How does a small protein grip a surface where greasy side chains sit among acids and bases? It has to cover the former while giving the latter suitable partners. Our target is an AraC family transcriptional regulator from Paenibacillaceae, and our binder is a nanobody.

Target: MAFFQDFLTQSAALFQHKKAESDHITSFVFDYVNRHFGSDLSLDIVSAKLNITGAYLSTYFKEKTGTTFTDYINSVRMSKAMELLKDTDLKIQDIAQLVGYYNVASFNRVFKKHSGLTPSEFRRTGSSTD

Starting nanobody: QVQLQESGGGVVGPGGSLRLACAFSGRTSSIIQLAWFRQTPGEERDFVAAIQWASGGTSYGDFVEGRFTITRDNAKNTVNLQMNFLKPEDTADYYCAALAYTSRGELSLYWGQGTQVTVSS

Here is the predicted structure of the unmutated complex.
């Protein structure tokens, strides 16, 4: 058991290294999402840019990165929203729109799930903690 | 590292039209989207319109109600706001903004100096 677990751990590390060096699909997704987080980012739109199916992209991305395509998009959008909350005085609903959410209710729900705080709470604590 | 300069503001009667322009320069390849905001004295800035740099997708604040159109002119490095059927409530300072990455990879919002629109009855 210990020998088998150690072998799997070493093999996984090697595969992750090889994946990072040669994986043009995940690299494309990372770059595309960071450049277009305010736009519509469906599996269909992004997979079309790669000339693959949405189903293939969904499975491939999860296997290579350990996270779903949708969860990755939300995490990028939340990271950008956190930057805007700290660095600007924009209304929360306007930040939501800039980072790709159609309505503030969806944004607030995802933000609280991601950070544990509402956007208003996050902005307030960021100011006080300096 | 993105510089913005608005123009086209002025005085117009109710129901009239104006076309605002925003020239942008500097690290323009880092721009994610361009936007217009407006502000009256003592109020928060309000979102007016945005255009995505790569896709050309647009969005508008609810108060626009189809009266304004944002466009981008790639040849001139400008973004424009066509404003039709103007109302006294549209009187404000209008600001162009660029959401862009800094040279250190951080997201930042760059502002122009503003242009005044006055809709007088």
């Amino acid at each position: 058991m210990a020998f088998f677990q150690d072998f799997l751990t070493q093999s996984a590390a090697l595969f992750q290294h090889k994946k990072a060096e040669s994986d043009h699909i995940t690299s494309f997704v990372f770059d595309y999402v960071n450049r277009h987080f305010g736009s519509d980012l469906s599996l269909d739109i992004v997979s079309a840019k790669l000339n693959i199916t949405g189903a293939y992209l969904s499975t491939y991305f999860k296997e290579k990165t350990g996270t779903t395509f949708t969860d990755y998009i939300n995490s990028v959008r939340m990271s950008k929203a956190m930057e805007l909350l700290k660095d600007t005085d924009l209304k929360i609903q306007d930040i939501a729109q800039l980072v790709g959410y159609y309505n503030v209710a969806s944004f607030n729900r995802v933000f609280k799930k991601h950070s544990g705080l509402t956007p208003s709470e996050f902005r307030r604590t960021g100011s006080s903690t300096d | 590292q993105v510089q913005l300069q608005e123009s086209g503001g002025g005085v117009v009667g109710p129901g009239g039209s104006l076309r605002l322009a925003c020239a942008f320069s500097g690290r323009t390849s880092s721009i994610i989207q361009l936007a217009w905001f407006r502000q009256t004295p003592g109020e928060e800035r309000d979102f007016v319109a945005a255009i995505q740099w790569a896709s050309g997708g647009t969005s508008y604040g609810d108060f626009v109600e189809g009266r304004f159109t944002i466009t981008r002119d790639n040849a001139k490095n400008t973004v424009n706001l066509q404003m039709n059927f103007l109302k006294p409530e549209d009187t404000a300072d209008y600001y162009c903004a660029a959401l862009a990455y800094t040279s250190r990879g951080e997201l930042s919002l760059y502002w122009g100096q503003g242009t005044q629109v006055t809709v007088s009855s």

Every structure and outcome here is computed, not measured. Numbering runs sequentially along each chain, without an antibody scheme. Mutated residues always belong to the binder, and the residues they touch to the target.

Q: We mutate I to L at position 32, in CDR1, and E to R at position 106, in CDR3. I32 rests on target R35 and F37, while E106 grazes E83. Is this design predicted to bind worse than the start?

A: No, far better, and it becomes the working design. L32 keeps the same partners, and R106 forms a salt bridge with target D87. A base plausibly suits this acidic patch, though either mutation could contribute.

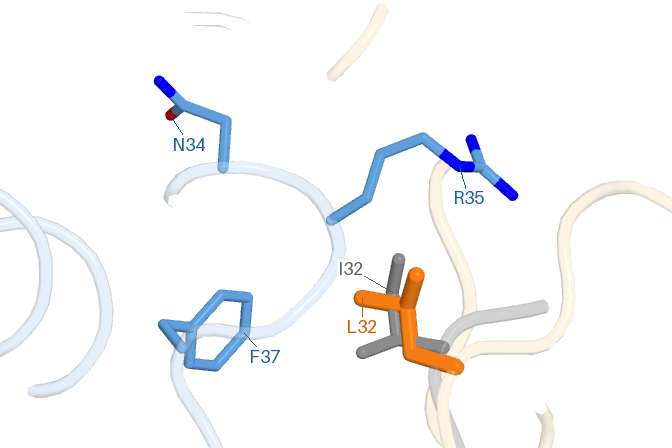
I to L at position 32 near target R35 and F37, with the old side chain gray, the new one orange and target residues blue. Throughout, dashed lines are the polar contacts of just the one model drawn; the text counts only contacts that most of the models share.

Q: Take L to Q at position 32, L to E at 99 and Y to N at 101. Both leucines contact target F37; Y101 lies against N34 and K80 and hydrogen-bonds to the N34 backbone. Does this weaken predicted binding?

A: Yes, greatly. No reliable complex emerges. Replacing so much nonpolar surface probably costs packing, but we cannot single out one mutation.

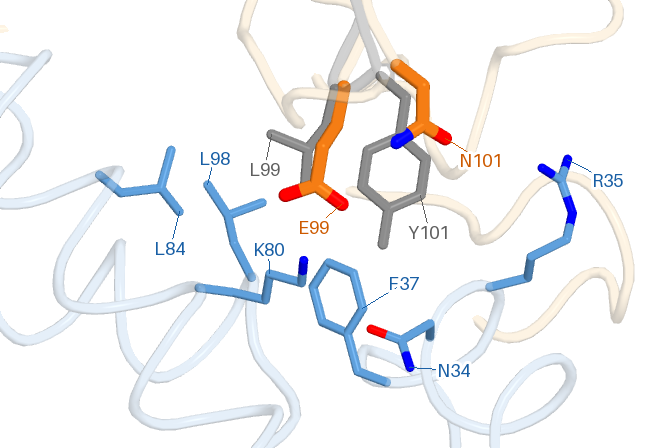
Y to N at 101 and L to E at 99, overlaid on the working design's pose near target N34, F37 and K80.

Q: Consider Q to E at position 33, Y to W at 101 and R to L at 106. The old residues bond to the target's L98 backbone, N34 backbone and D87, respectively. Improvement or liability?

A: A severe predicted liability, with no trustworthy pose. Glutamate cannot donate glutamine's hydrogen bond, leucine cannot form a salt bridge, and tryptophan is bulkier; any of these might matter.

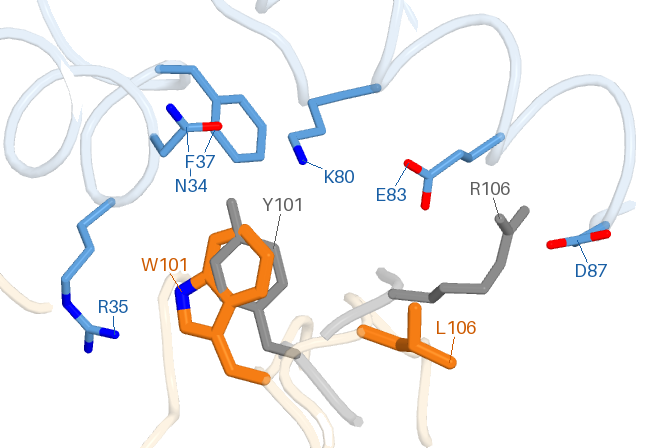
Y to W at 101 and R to L at 106, overlaid on the working design's pose near target N34, K80 and D87.

Q: In CDR2, A54 only brushes target H36. Is A to E at position 54 favourable?

A: Yes, it is predicted to be, and it joins the working design. E54 makes a salt bridge with target R35 and both packs against and hydrogen-bonds to H36. The longer, acidic side chain apparently reaches partners that alanine cannot.

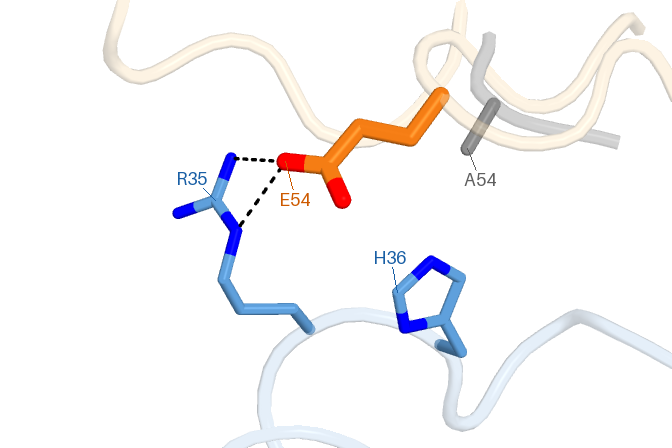
A to E at position 54 beside target R35 and H36.

Q: In CDR3, L107 covers target F37, K80 and L84, its backbone bonding to E83, while L109 covers T88 and L90. What should we expect from L to S at position 107 with L to R at 109?

A: Expect greatly diminished binding. The model finds no convincing placement, perhaps because a small polar residue and a charged one cover this hydrophobic surface poorly.

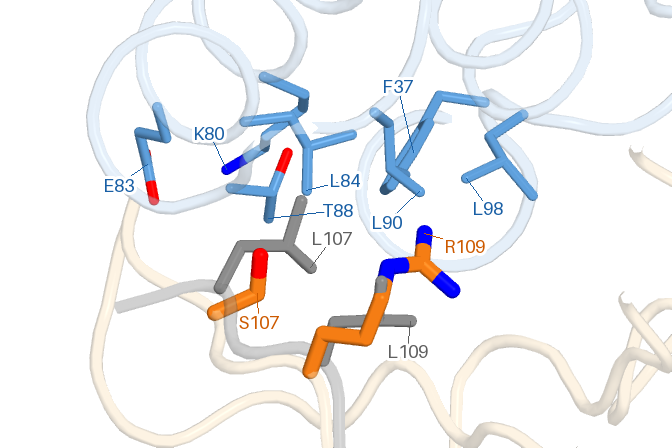
L to S at 107 and L to R at 109, overlaid on the working design's pose near target F37, L84 and L90.

Q: W53, in CDR2, has no consistent contact with the target. Is W to K at position 53 predicted to bind worse?

A: No, about equally, and we keep tryptophan. Lysine finds no partner either, which probably explains why so drastic a swap is tolerated.

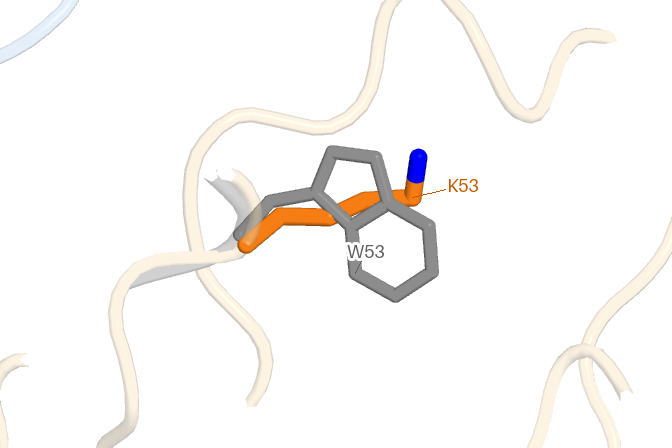
W to K at position 53, with no target residue close enough to draw.

Q: S29, in CDR1, likewise lacks a lasting contact. Does S to A at position 29 weaken binding?

A: No, predicted binding looks unaffected, and serine stays. Alanine also remains clear of the target, so the hydroxyl seems to add little.

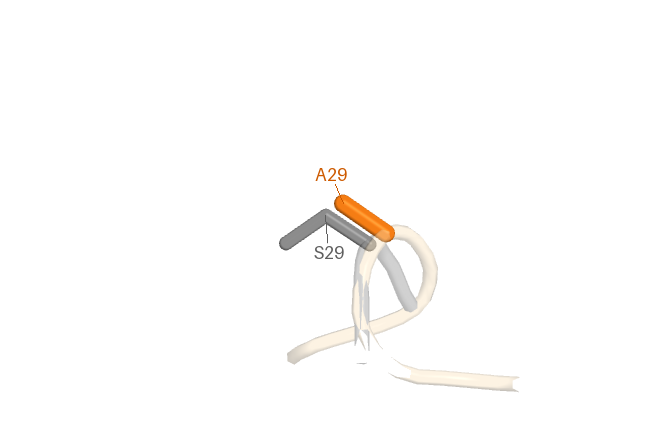
S to A at position 29, with no target residue in range.

Q: Q33 hydrogen-bonds to the backbone of target L98. Does Q to L at position 33 help or hurt?

A: It hurts predicted binding. L33 packs against L98 without the hydrogen bond, and binder Q52 loses its packing on target G38 and S39. Nonpolar contact seems a poor substitute for satisfying that backbone.

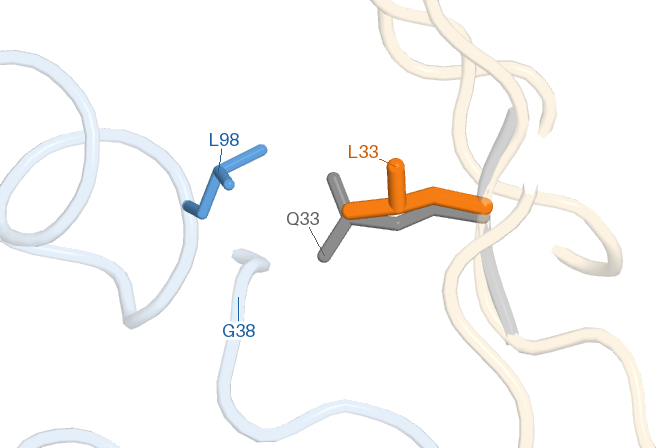
Q to L at position 33 near target G38 and L98.

Q: L32 sits against target R35 and F37. Would L to F at position 32 be favourable?

A: No, the prediction is strongly unfavourable. F32 keeps both partners, but binder Y101 stops packing on target K80, and binder L107 on target L84. The larger ring may push CDR3 out of place.

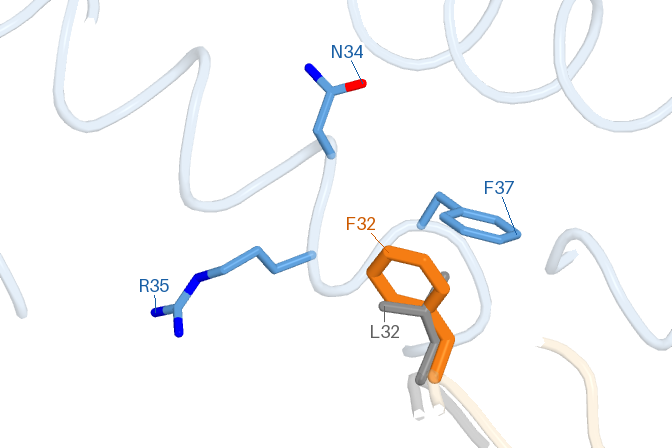
L to F at position 32 beside target R35 and F37.

Q: What is the expected effect of L to Q at position 32 with R to H at 106? L32 touches target R35 and F37; R106 lies against E83 and pairs with D87.

A: Binding is expected to diminish. Q32 still meets F37 and bonds to the R35 backbone, but H106 merely skims E83. The missing salt bridge and the more polar residue at 32 are both suspects.

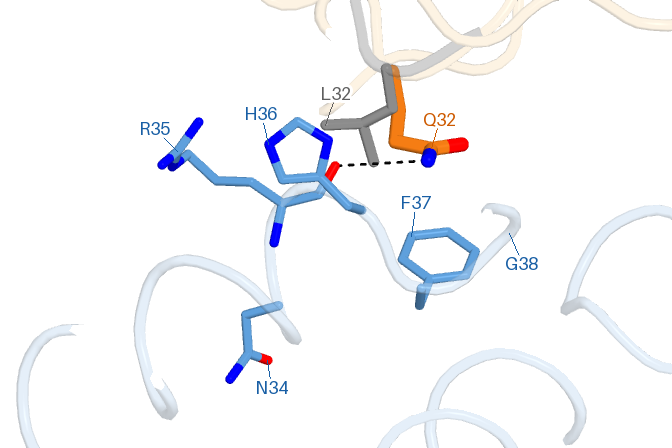
L to Q at position 32 among target R35, H36 and F37.

Q: Try S to A at position 55, in CDR2, and Y to F at 101. S55 grazes target S39; Y101 hydrogen-bonds to the N34 backbone and to K80, on which it also packs. Is predicted binding worse?

A: No, roughly equivalent, and neither is adopted. A55 lightly touches H36 and S39, while F101 rests on N34 without those hydrogen bonds. The ring may therefore matter more than its hydroxyl.

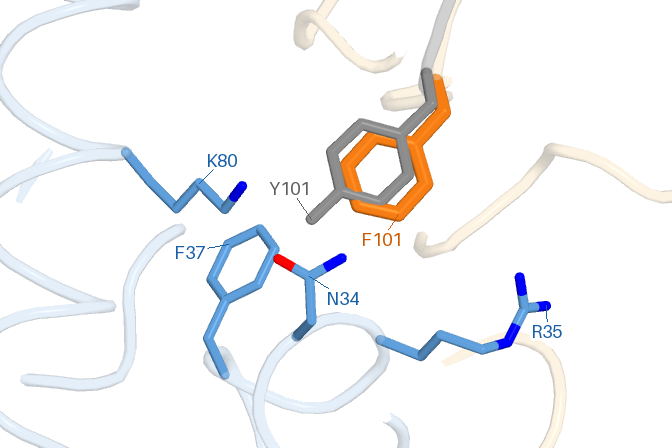
Y to F at position 101 near target N34 and K80.

Q: R106 meets target E83 and D87; L107 covers F37, K80 and L84 and bonds to E83 through its backbone. Do R to S at position 106 and L to P at 107 weaken binding?

A: Yes, sharply, in the prediction. S106 hydrogen-bonds to E83 but loses D87. P107 touches only K80 and E83, and proline has no backbone NH to donate. Salt bridge, hydrophobic cover and backbone bond vanish together, so the blame may be shared.

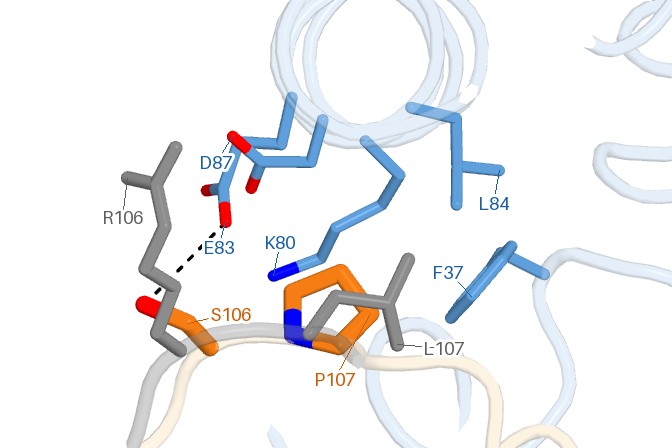
R to S at 106 and L to P at 107 near target F37, E83, L84 and D87.

Q: Now S to G at position 29, Q to R at 52 and S to K at 55. S29 is unengaged, Q52 packs on target G38 and S39 and bonds to S39, and S55 brushes S39. Gain or liability?

A: A predicted liability. Yet R52 bonds to the G38 and Q97 backbones, K55 bonds to Y32 and packs on H36, and G29 grazes R35. These contacts do not explain the decline.

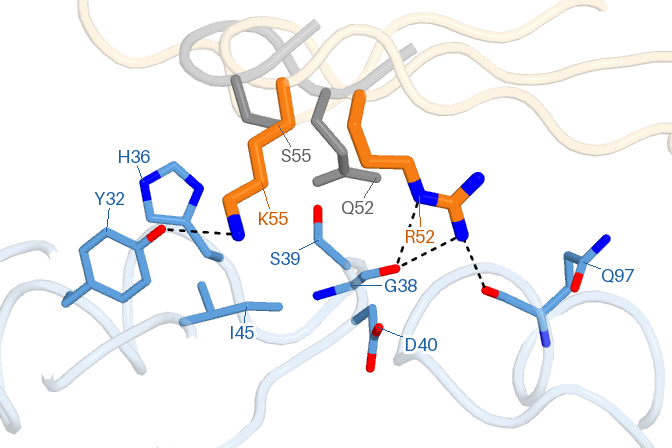
Q to R at 52 and S to K at 55 near target Y32, H36, G38 and Q97.

Q: E54 engages target R35 and H36, and Y101 engages N34 and K80. Is E to K at position 54 with Y to S at 101 favourable?

A: No, it is modelled as unfavourable. K54 puts a positive charge near R35, and S101 loses steady contact. Repulsion and the missing ring probably both contribute.

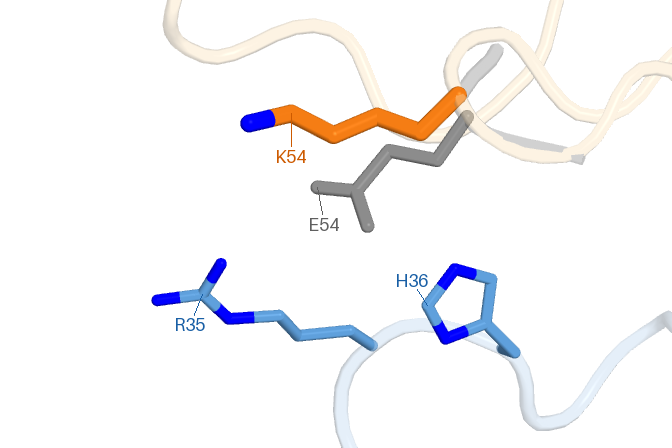
E to K at position 54 beside target R35 and H36.

Q: What do we expect from S to N at position 29, Q to D at 52 and S to L at 55? S29 has no partner, Q52 meets target G38 and S39, and S55 skims S39.

A: Enhanced binding is expected, and this becomes the working design. D52 hydrogen-bonds to H36 and S39, L55 packs against Y32 and H36, and binder Y101 regains packing on target N34. N29 stays unengaged, so the CDR2 pair is the likelier source, though neither is tested alone.

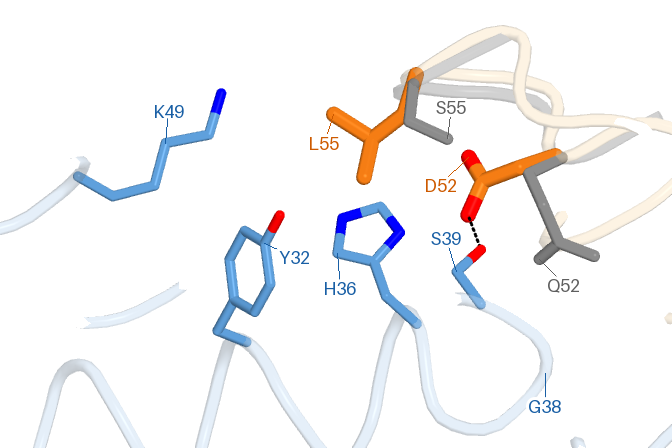
Q to D at 52 and S to L at 55 near target Y32, H36 and S39.

Q: L99, in CDR3, rests on target F37. Is L to F at position 99 predicted to bind worse?

A: Yes, it is. F99 contacts L84 and L98 instead, and binder L109 loses target L90. The ring seems to disturb the neighbouring packing.

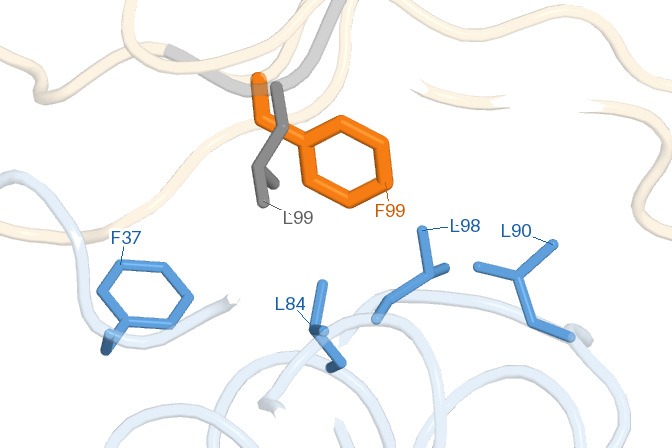
L to F at position 99 among target F37, L84, L90 and L98.

Q: L107 covers target F37, K80 and L84, with a backbone bond to E83. Does L to V at position 107 weaken binding?

A: No, modelled binding looks unchanged, and leucine stays. V107 preserves these contacts and also packs on E83, while binder L99 picks up target L84. A smaller aliphatic residue apparently suffices.

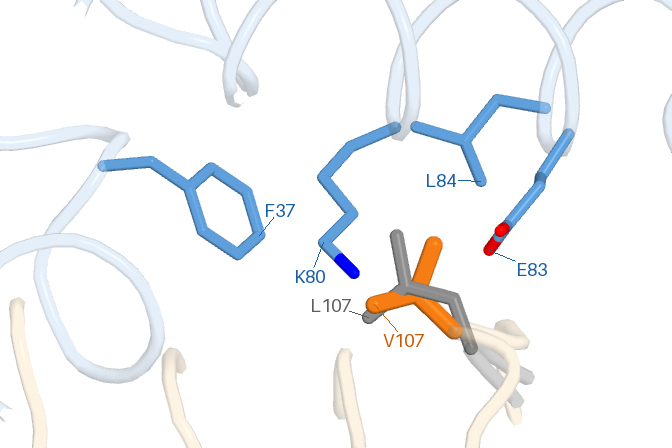
L to V at position 107 near target F37, K80, E83 and L84.

The best design carries N29, L32, D52, E54, L55 and R106, and is predicted to bind far better than the start.

Final nanobody: QVQLQESGGGVVGPGGSLRLACAFSGRTNSILQLAWFRQTPGEERDFVAAIDWELGGTSYGDFVEGRFTITRDNAKNTVNLQMNFLKPEDTADYYCAALAYTSRGRLSLYWGQGTQVTVSS

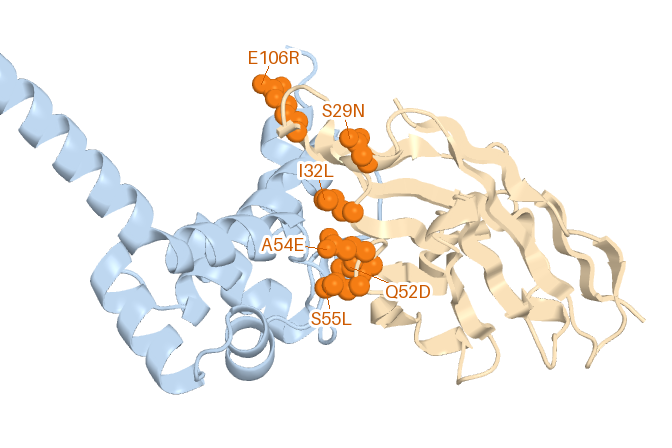
The final complex, with the target pale blue, the binder pale orange and side chains that differ from the start as orange spheres.

So what does this target want? The predictions favor aliphatic side chains around its F37, L84 and L90: leucine at binder positions 32, 99 and 109, and leucine or valine at 107. They favor an aromatic Y or F at 101 and glutamine at 33, bonded to the target's L98 backbone. Binder framework residues F37, D46, F47 and W111 meet target L90, K91, D94 and Q97, but remain untested.

Around this core, the predictions favor glutamate at 54 facing target R35 and, with less certain individual credit, aspartate at 52, leucine at 55 and arginine at 106, whose bridge to target D87 is not among the final model's main contacts. Positions 29 and 53 seem tolerant. They disfavor phenylalanine at 32 or 99 and leucine at 33, along with combinations that make the core leucines polar, put proline at 107, or bring positive charges to 52, 54 and 55.